Sequence changes in a minibinder against an Hpt domain-containing protein

The target was an Hpt domain-containing protein from Enterobacterales.

Target sequence: MLPDTDILSSELRDIFRKLDLSQLSAEETFQLANGCEEHIAGLCHGLHFLGKTFVSFADSDVLEFSRESLCQLGHGLKSAATLLPALMELHQITERKIIAEDYLL

Starting binder sequence: SAALYIAFGYYFFGIFLNMKVPKKLLQKILDEQHDEAMSMVDEDDEELREVIKKMYKEYSEKIKKKN

This is the structural model for those sequences.
């Protein structure tokens, strides 16, 4: 197991890791897994958009960032870095629950 | 989700409006984002589609007003 809790950890991911999903129905568990997957994809698309934009900026000599722009960009990136590991952990938990319940059938 | 991509993308775009970026480049980026956002939303989700159209209109006007 990689020591990802030390490198990619976030407080939100660590909290999600402790969640007990036993109270969820099978339908609720599937909905949560799908929601995690969709939100992970959405955040990744947003980061891809930012990356494409930076390449376009470099190609067009857009090289100046104000203090405010750097701060706001930093906040956006910090939010993505916090949310992605948490959603991935939550998705893994829902997958493990779905697999475990399917095996008992 | 489409909604999260739209919110996240427009958050970043709002930052770009405050940067020294040529208006033609900003409009190109906005057009591409709009097309992708509309492609990700179900055709019958009229409420979310109207949000996207409103955001496109508002940001297009802000680009025109930019110095």
């Amino acid at each position: 197991m990689l020591p990802d809790t030390d490198i990619l950890s976030s407080e939100l991911r660590d909290i999600f890791r402790k969640l007990d999903l036993s109270q969820l129905s099978a339908e609720e568990t599937f909905q949560l897994a799908n929601g995690c997957e969709e939100h992970i994809a959405g955040l990744c698309h947003g980061l891809h958009f930012l990356g494409k934009t930076f390449v376009s900026f470099a190609d067009s000599d857009v090289l100046e960032f104000s203090r405010e722009s750097l701060c706001q960009l930093g906040h956006g990136l910090k939010s993505a870095a916090t949310l992605l590991p948490a959603l991935m952990e939550l998705h893994q938990i829902t997958e493990r629950k779905i697999i475990a319940e399917d095996y008992l059938l | 989700s489409a909604a999260l991509y739209i919110a996240f993308g427009y958050y970043f775009f709002g930052i770009f409006l405050n940067m020294k970026v040529p208006k033609k480049l900003l409009q190109k980026i906005l057009d591409e984002q709009h097309d992708e956002a509309m492609s990700m939303v179900d055709e019958d989700d009229e409420e979310l589609r109207e949000v996207i159209k409103k955001m496109y209109k508002e940001y297009s006007e802000k680009i025109k007003k930019k110095n």

All structures and binding effects described here were computational predictions, and none was measured experimentally.

Trial 1. With glutamate in place of Ser1, isoleucine in place of Phe12 and lysine in place of Leu25, the binder was expected to bind more weakly than the starting design. No reliable pose emerged. Phe12, in the first helix, had rested against the target's Leu50, Leu73 and Gly76, and Leu25 against its Phe57. A smaller side chain and a new charge may have suited these nonpolar surfaces poorly. The starting sequence remained the working design.

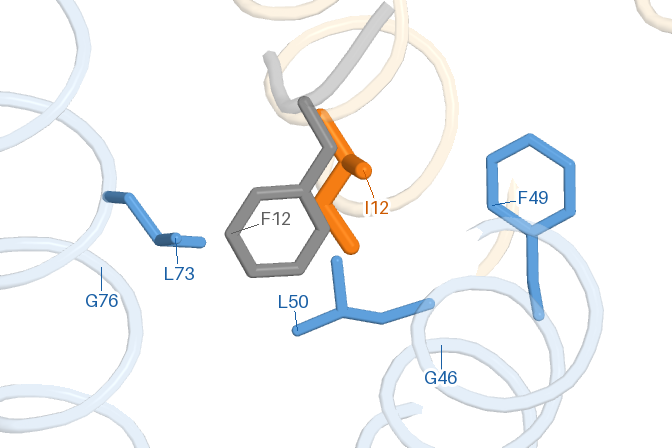
Isoleucine (orange) in place of Phe12 (gray), with target residues including Leu50, Leu73 and Gly76 in blue. Throughout, dashed lines are the polar contacts of just the one model drawn; some don't hold up in repeat predictions, and the text doesn't count them.

Trial 2. Methionine in place of Phe12, leucine in place of Ile15 and arginine in place of Lys20 gave a negative computed outcome and were dropped. The complex could not be modelled with confidence. Ile15 had lain against the target's Ser69, Gln72 and Leu73, while Lys20 had formed a salt bridge with its Glu64. Each change preserved hydrophobicity or charge, suggesting that shape also mattered.

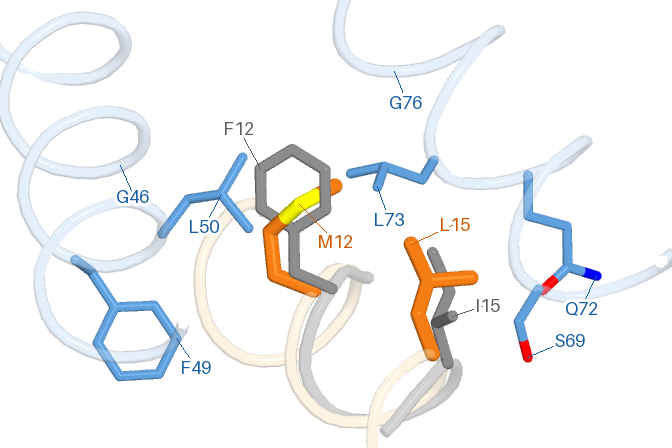
Methionine in place of Phe12 and leucine in place of Ile15, near the target's Leu50, Ser69, Gln72 and Leu73.

Trial 3. With tryptophan in place of Phe8, the target was predicted to be engaged about as well as by the working design. Phe8 had contacted the target's Leu43, Gly46, Leu47, Gly76 and Ala80, whereas tryptophan retained only Leu43. The contacts did not explain why this loss cost so little. Phenylalanine was kept.

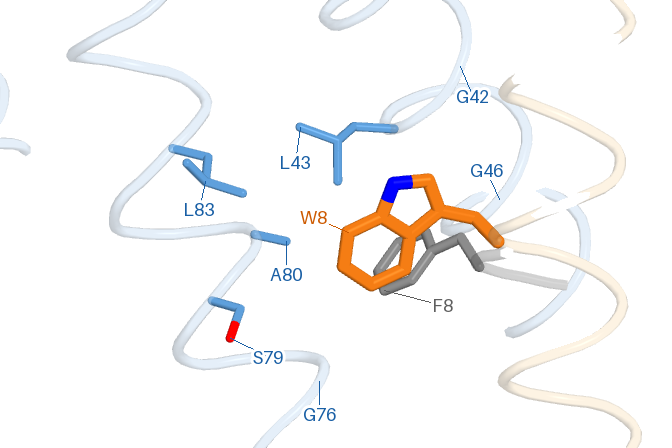
Tryptophan in place of Phe8, with the target's Leu43, Gly46, Gly76 and Ala80.

Trial 4. A variant with alanine in place of Leu4, valine in place of Gly9 and leucine in place of Met40 was expected to bind more tightly than the working design. Ala4 still reached the target's His39 and Leu43, and Leu40, in the second helix, still met its His45. Val9 packed against the target's Phe49, which glycine had only grazed. Binder Glu36 also gained a hydrogen bond to His45. Added nonpolar packing and the removal of a flexible glycine from a helix may have helped, although no change was isolated. This became the working design.

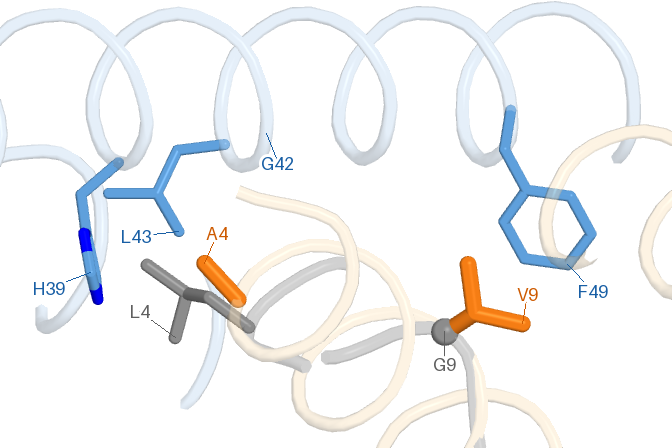
Alanine in place of Leu4 and valine in place of Gly9, with the target's His39, Gly42, Leu43 and Phe49.

Trial 5. For phenylalanine in place of Tyr5, threonine in place of Ile29 and methionine in place of Leu48, the computed outcome was positive for binding. Phe5 kept the tyrosine's contacts with the target's Gly42, His45 and Gly46 and added Phe49. Glycines leave a helix surface open to a flat ring, and one without a hydroxyl may have settled there more easily. Thr29 remained against the target's Phe49, and Met48, in the third helix, made no lasting contact. All three changes entered the working design.

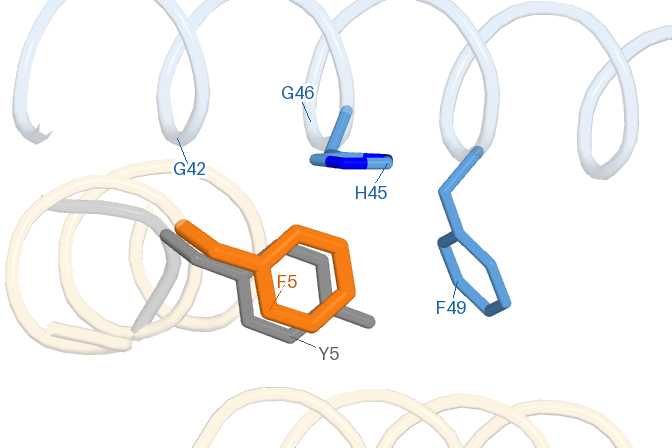
Phenylalanine in place of Tyr5, with the target's Gly42, His45, Gly46 and Phe49.

Trial 6. With asparagine in place of Ala4, tyrosine in place of Phe8 and leucine in place of Ile15, predicted engagement was far poorer than for the working design. No dependable pose was found. Ala4 had sat against the target's His39, Gly42 and Leu43, and Phe8 against its Leu43, Gly46, Leu47 and Leu50. An amide and a hydroxyl might have lacked hydrogen-bonding partners on this largely nonpolar face. The changes were discarded.

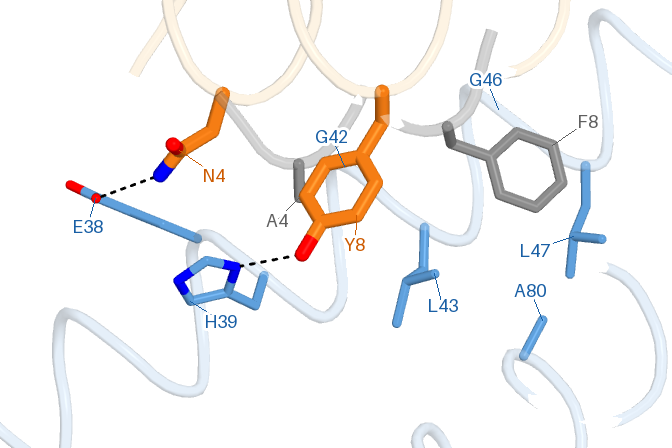
Tyrosine in place of Phe8 and asparagine in place of Ala4, near the target's His39, Leu43 and Leu47.

Trial 7. With leucine in place of both Phe8 and Tyr11, and methionine in place of Leu40, the binder was expected to bind far more weakly. Its placement on the target was uncertain. Tyr11 had covered the target's Gly76 and hydrogen-bonded to the backbone of its Gln72, a bond that a leucine side chain cannot form. Removing two aromatic rings from the first helix probably contributed, and the working design stood.

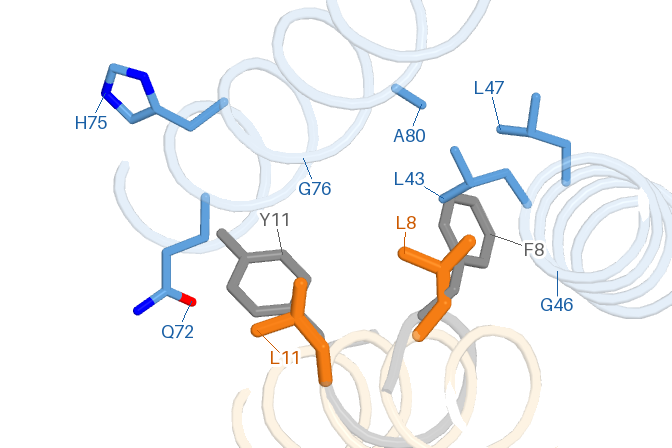
Leucine in place of Phe8 and Tyr11, with the target's Leu43, Leu47, Gln72 and Gly76.

Trial 8. Isoleucine in place of Phe16, arginine in place of Glu32 and aspartate in place of Glu36 had a strongly negative computed outcome. Phe16 had spanned the target's Thr53, Phe54 and Phe57, but isoleucine reached only Phe57. Arg32 stayed against the target's Phe49, and position 36 remained at the fringe of the interface. Lost aromatic packing was a plausible cause, though the charge reversal could have contributed. The variant was not retained.

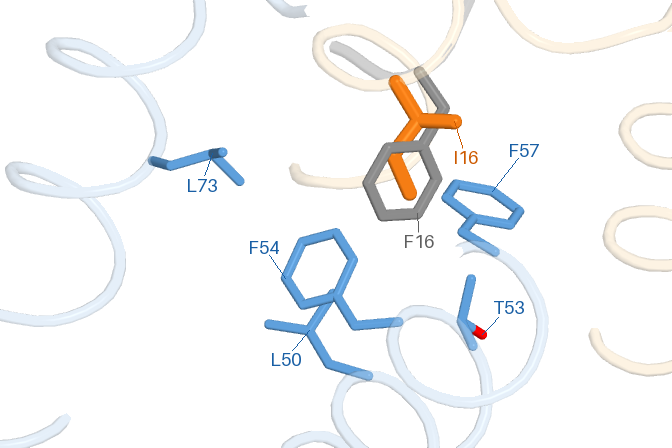
Isoleucine in place of Phe16, with the target's Thr53, Phe54 and Phe57.

Trial 9. With glycine in place of Lys20, glutamate in place of Lys54 and lysine in place of Glu58, the target was predicted to be engaged less well. In this comparison, loop position 20 only brushed the target's Val62 before and after, and the two third-helix positions made no persistent contact. The contacts did not account for the decline, and the working design was kept.

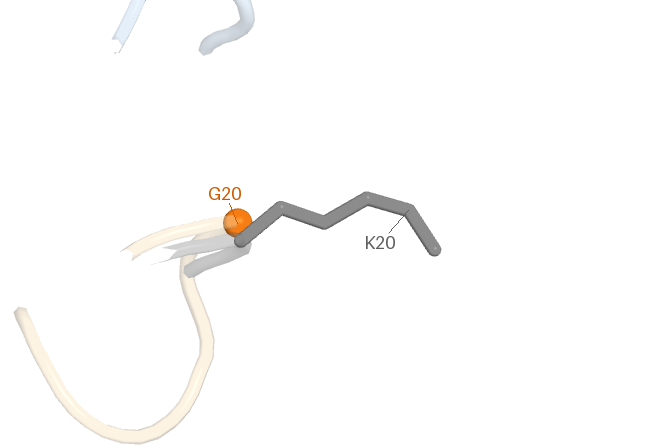
Glycine in place of Lys20, with no target residue near enough to be drawn.

Trial 10. A variant with leucine in place of Phe5, arginine in place of Phe12 and isoleucine in place of Val21 was expected to bind much more weakly and was set aside. It yielded no trustworthy pose. Val21 had touched the target's Phe57 and Val62, and Phe12 had nestled among its Leu50, Leu73, Gly76 and Leu77. Burying a charge among leucines would probably have been costly, and the ring at position 5 was removed as well.

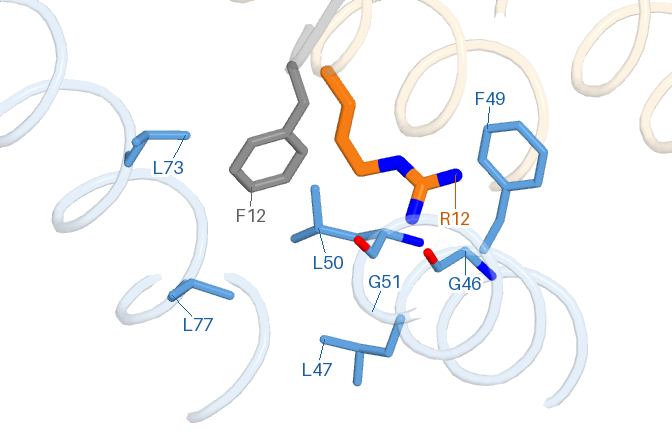
Arginine in place of Phe12, laid onto the earlier design's pose, near the target's Leu50, Leu73 and Leu77.

Trial 11. For tyrosine in place of Phe12, aspartate in place of Glu36 and valine in place of Leu40, the computed outcome was strongly negative. Tyr12 kept most of its packing and hydrogen-bonded to the backbone of the target's Leu73 and Leu77. Asp36 bonded to the target's His45, from which the shorter Val40 largely withdrew. The new bonds may not have repaid the cost of burying polar groups and loosening the packing. None of the changes was kept.

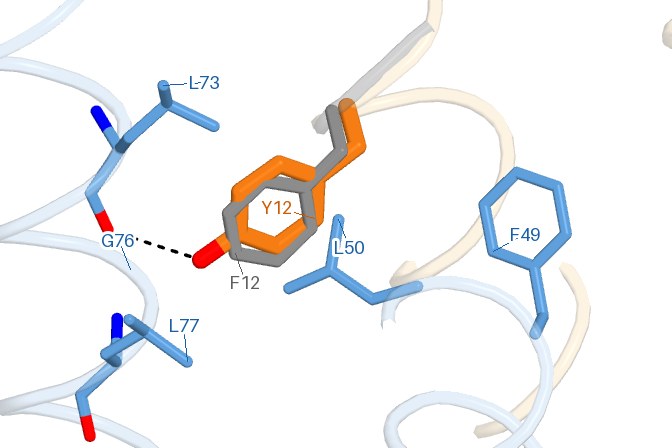
Tyrosine in place of Phe12, with the target's Leu50, Leu73, Gly76 and Leu77.

Trial 12. With tyrosine in place of Phe8, tryptophan in place of Met19 and isoleucine in place of Thr29, modelled engagement was poorer than for the working design. Met19 had touched only the target's Phe65, whereas tryptophan added Phe54, Phe57 and a hydrogen bond to Ser69. Tyr8, however, left the target's Gly46, Leu47 and Leu50 and hydrogen-bonded to its His39. Ile29 stayed on the target's Phe49. Neighbouring contacts also moved, suggesting a shift of the first helix that the enlarged loop contact did not offset. The variant was dropped.

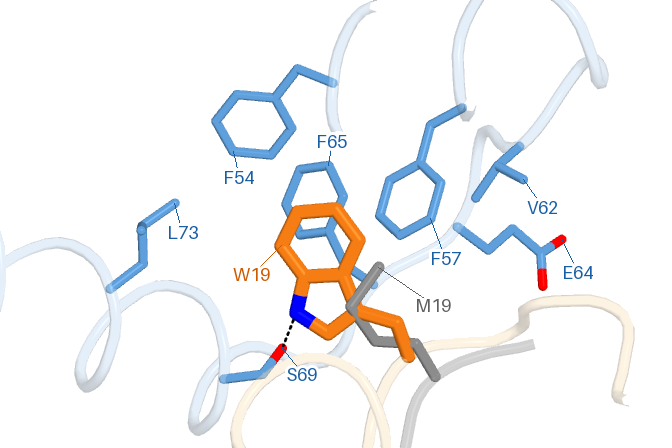
Tryptophan in place of Met19, with the target's Phe54, Phe57, Phe65 and Ser69.

Trial 13. With proline in place of Ser1, the binder was expected to bind more tightly than the working design. Serine had made a backbone hydrogen bond to the target's Glu38, while proline packed against both Glu38 and Ala41. Binder Ala4 lost touch with the target's Leu43. The compact, rigid ring probably provided a snug surface just ahead of the first helix. As the sole change, proline could be credited with the gain, and it joined the working design.

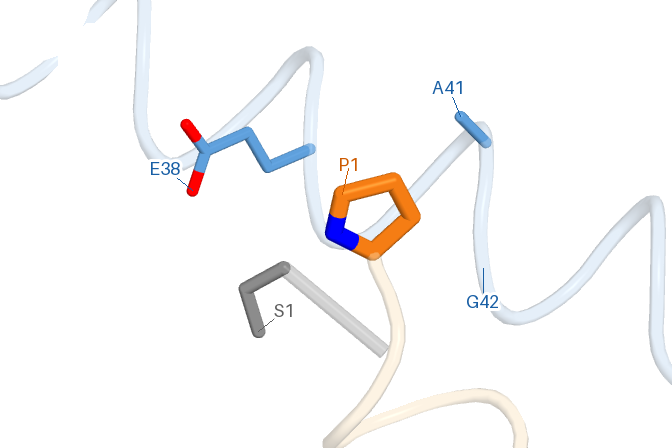
Proline in place of Ser1, with the target's Glu38, Ala41 and Gly42.

Trial 14. Methionine in place of Pro1, tyrosine in place of Phe5 and isoleucine in place of Phe8 gave a markedly negative computed outcome. Met1 lost the target's Ala41, Tyr5 lost its Phe49, and Ile8 no longer reached its Leu47 or Leu50. Packing thus thinned at three points along the front of the binder, which probably outweighed new contacts made by binder Phe16 and Met19. The working design was unchanged.

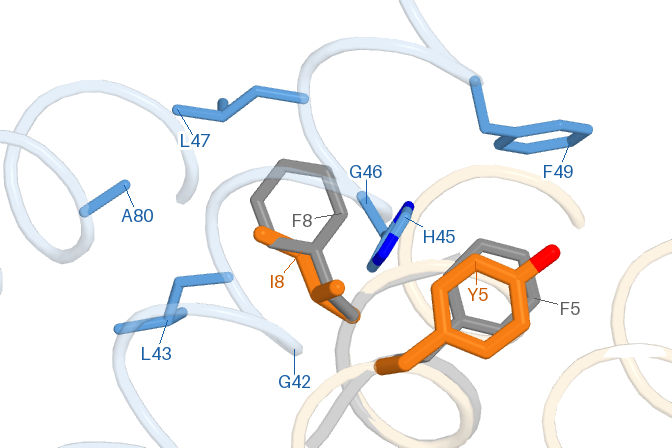
Isoleucine in place of Phe8 and tyrosine in place of Phe5, with the target's Leu43, Gly46, Leu47 and Phe49.

Trial 15. With alanine in place of Gln33, glutamate in place of Ser39 and histidine in place of Tyr56, the target was predicted to be engaged about as well as before. Alanine preserved the contact with the target's Phe49, suggesting that the glutamine amide was dispensable. Binder positions 39 and 56 had no stable contact in either form. The changes were not carried forward.

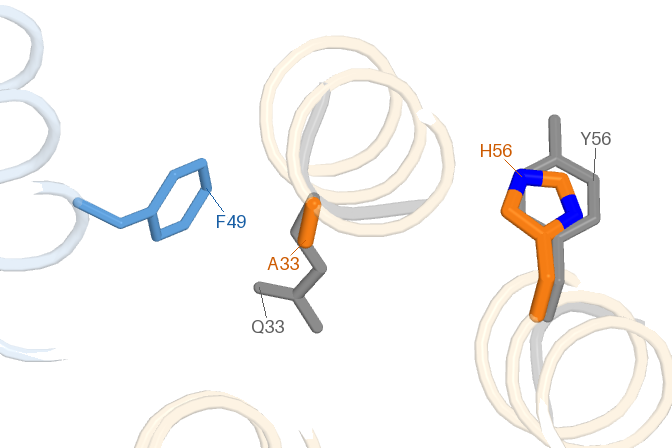
Alanine in place of Gln33 and histidine in place of Tyr56, with the target's Phe49.

Trial 16. A variant with asparagine in place of Ala4, tyrosine in place of Phe12 and serine in place of Thr29 was expected to bind far more weakly. No pose could be assigned reliably. The first two changes again brought polar groups to closely packed sites, and serine removed a methyl group beside the target's Phe49. Any of these could have contributed, and all were discarded.

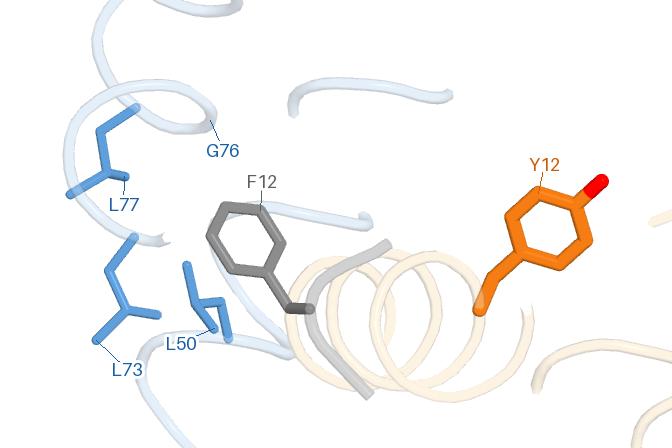
Tyrosine in place of Phe12, laid onto the earlier design's pose, with the target's Leu50, Leu73 and Leu77.

Trial 17. For glutamine in place of both Pro1 and Glu36, with valine in place of Met19, the computed outcome was sharply negative. Gln1 still met the target's Glu38 and Ala41, and Val19 its Phe65. Gln36, however, lost the hydrogen bond to the target's His45, and the salt bridge between binder Lys20 and target Glu64 disappeared. These losses, with the removal of proline's rigidity, may have caused the decline. The working design stood.

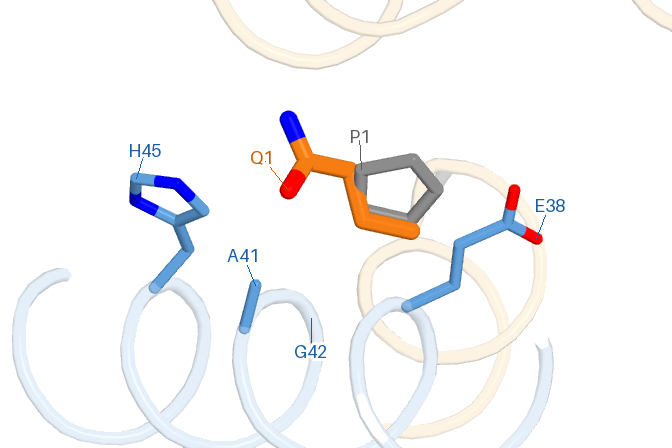
Glutamine in place of Pro1, with the target's Glu38, Ala41, Gly42 and His45.

Trial 18. With threonine in place of Phe8, asparagine in place of Thr29 and lysine in place of Glu32, predicted engagement was much poorer, and the variant was not kept. Thr8 retained the target's Leu43 and Gly46 but fell short of its Leu47 and Leu50. Asn29 and Lys32 remained on the target's Phe49, and Asn29 added a hydrogen bond to its Thr53. That bond seemingly did not compensate for a small polar residue among leucines, the charge reversal, or the loss of binder Lys20's salt bridge.

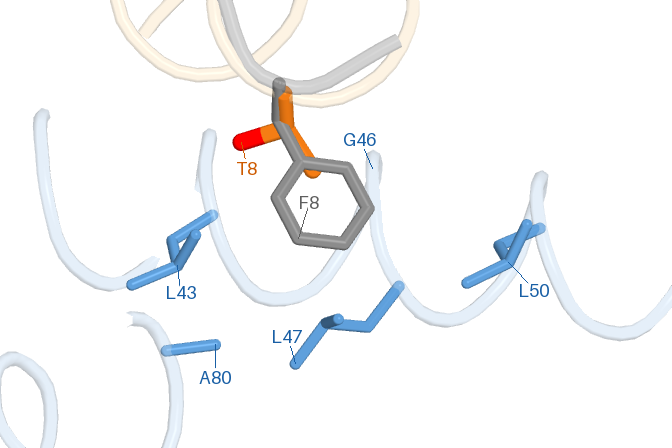
Threonine in place of Phe8, with the target's Leu43, Gly46, Leu47 and Leu50.

The best design came from trial 13 and was predicted to bind far better than the starting design, with a confidently modelled interface. It differed from the start by Pro1, Ala4, Phe5, Val9, Thr29, Leu40 and Met48.

Final binder sequence: PAAAFIAFVYYFFGIFLNMKVPKKLLQKTLDEQHDEAMSLVDEDDEEMREVIKKMYKEYSEKIKKKN

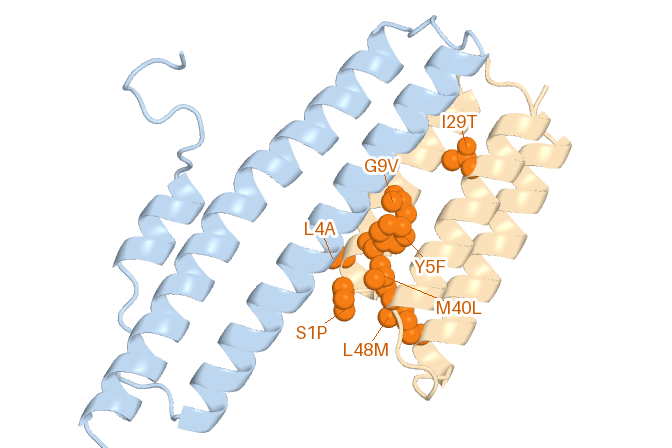
The final complex, with the target in pale blue, the binder in pale orange and side chains differing from the start as orange spheres.

Overall, the predictions favored a row of aromatic rings on the binder's first helix: Phe5 over the target's Gly42 and Gly46, Phe8 and Phe12 among its leucines, Tyr11 beside its Gln72 and Gly76, and Phe16 against its Phe54 and Phe57. Every variant that replaced Phe12 fared worse, and only tryptophan matched phenylalanine at position 8. Around this core, the favored binder residues were proline at position 1, alanine at 4, isoleucine at 15, Val9 and Thr29 against the target's Phe49, and Leu40 against its His45. Binder Glu36 and Lys20 supplied polar links to the target's His45 and Glu64, although these varied between models.

The predictions argued against shrinking the core rings, adding hydroxyls or charges to the nonpolar face, and making position 32 positive. New hydrogen bonds did not rescue variants whose packing had deteriorated. Because most changes were made in groups, these preferences were largely inferred, and only the benefit of Pro1 and the tolerance of Trp8 were computed in isolation.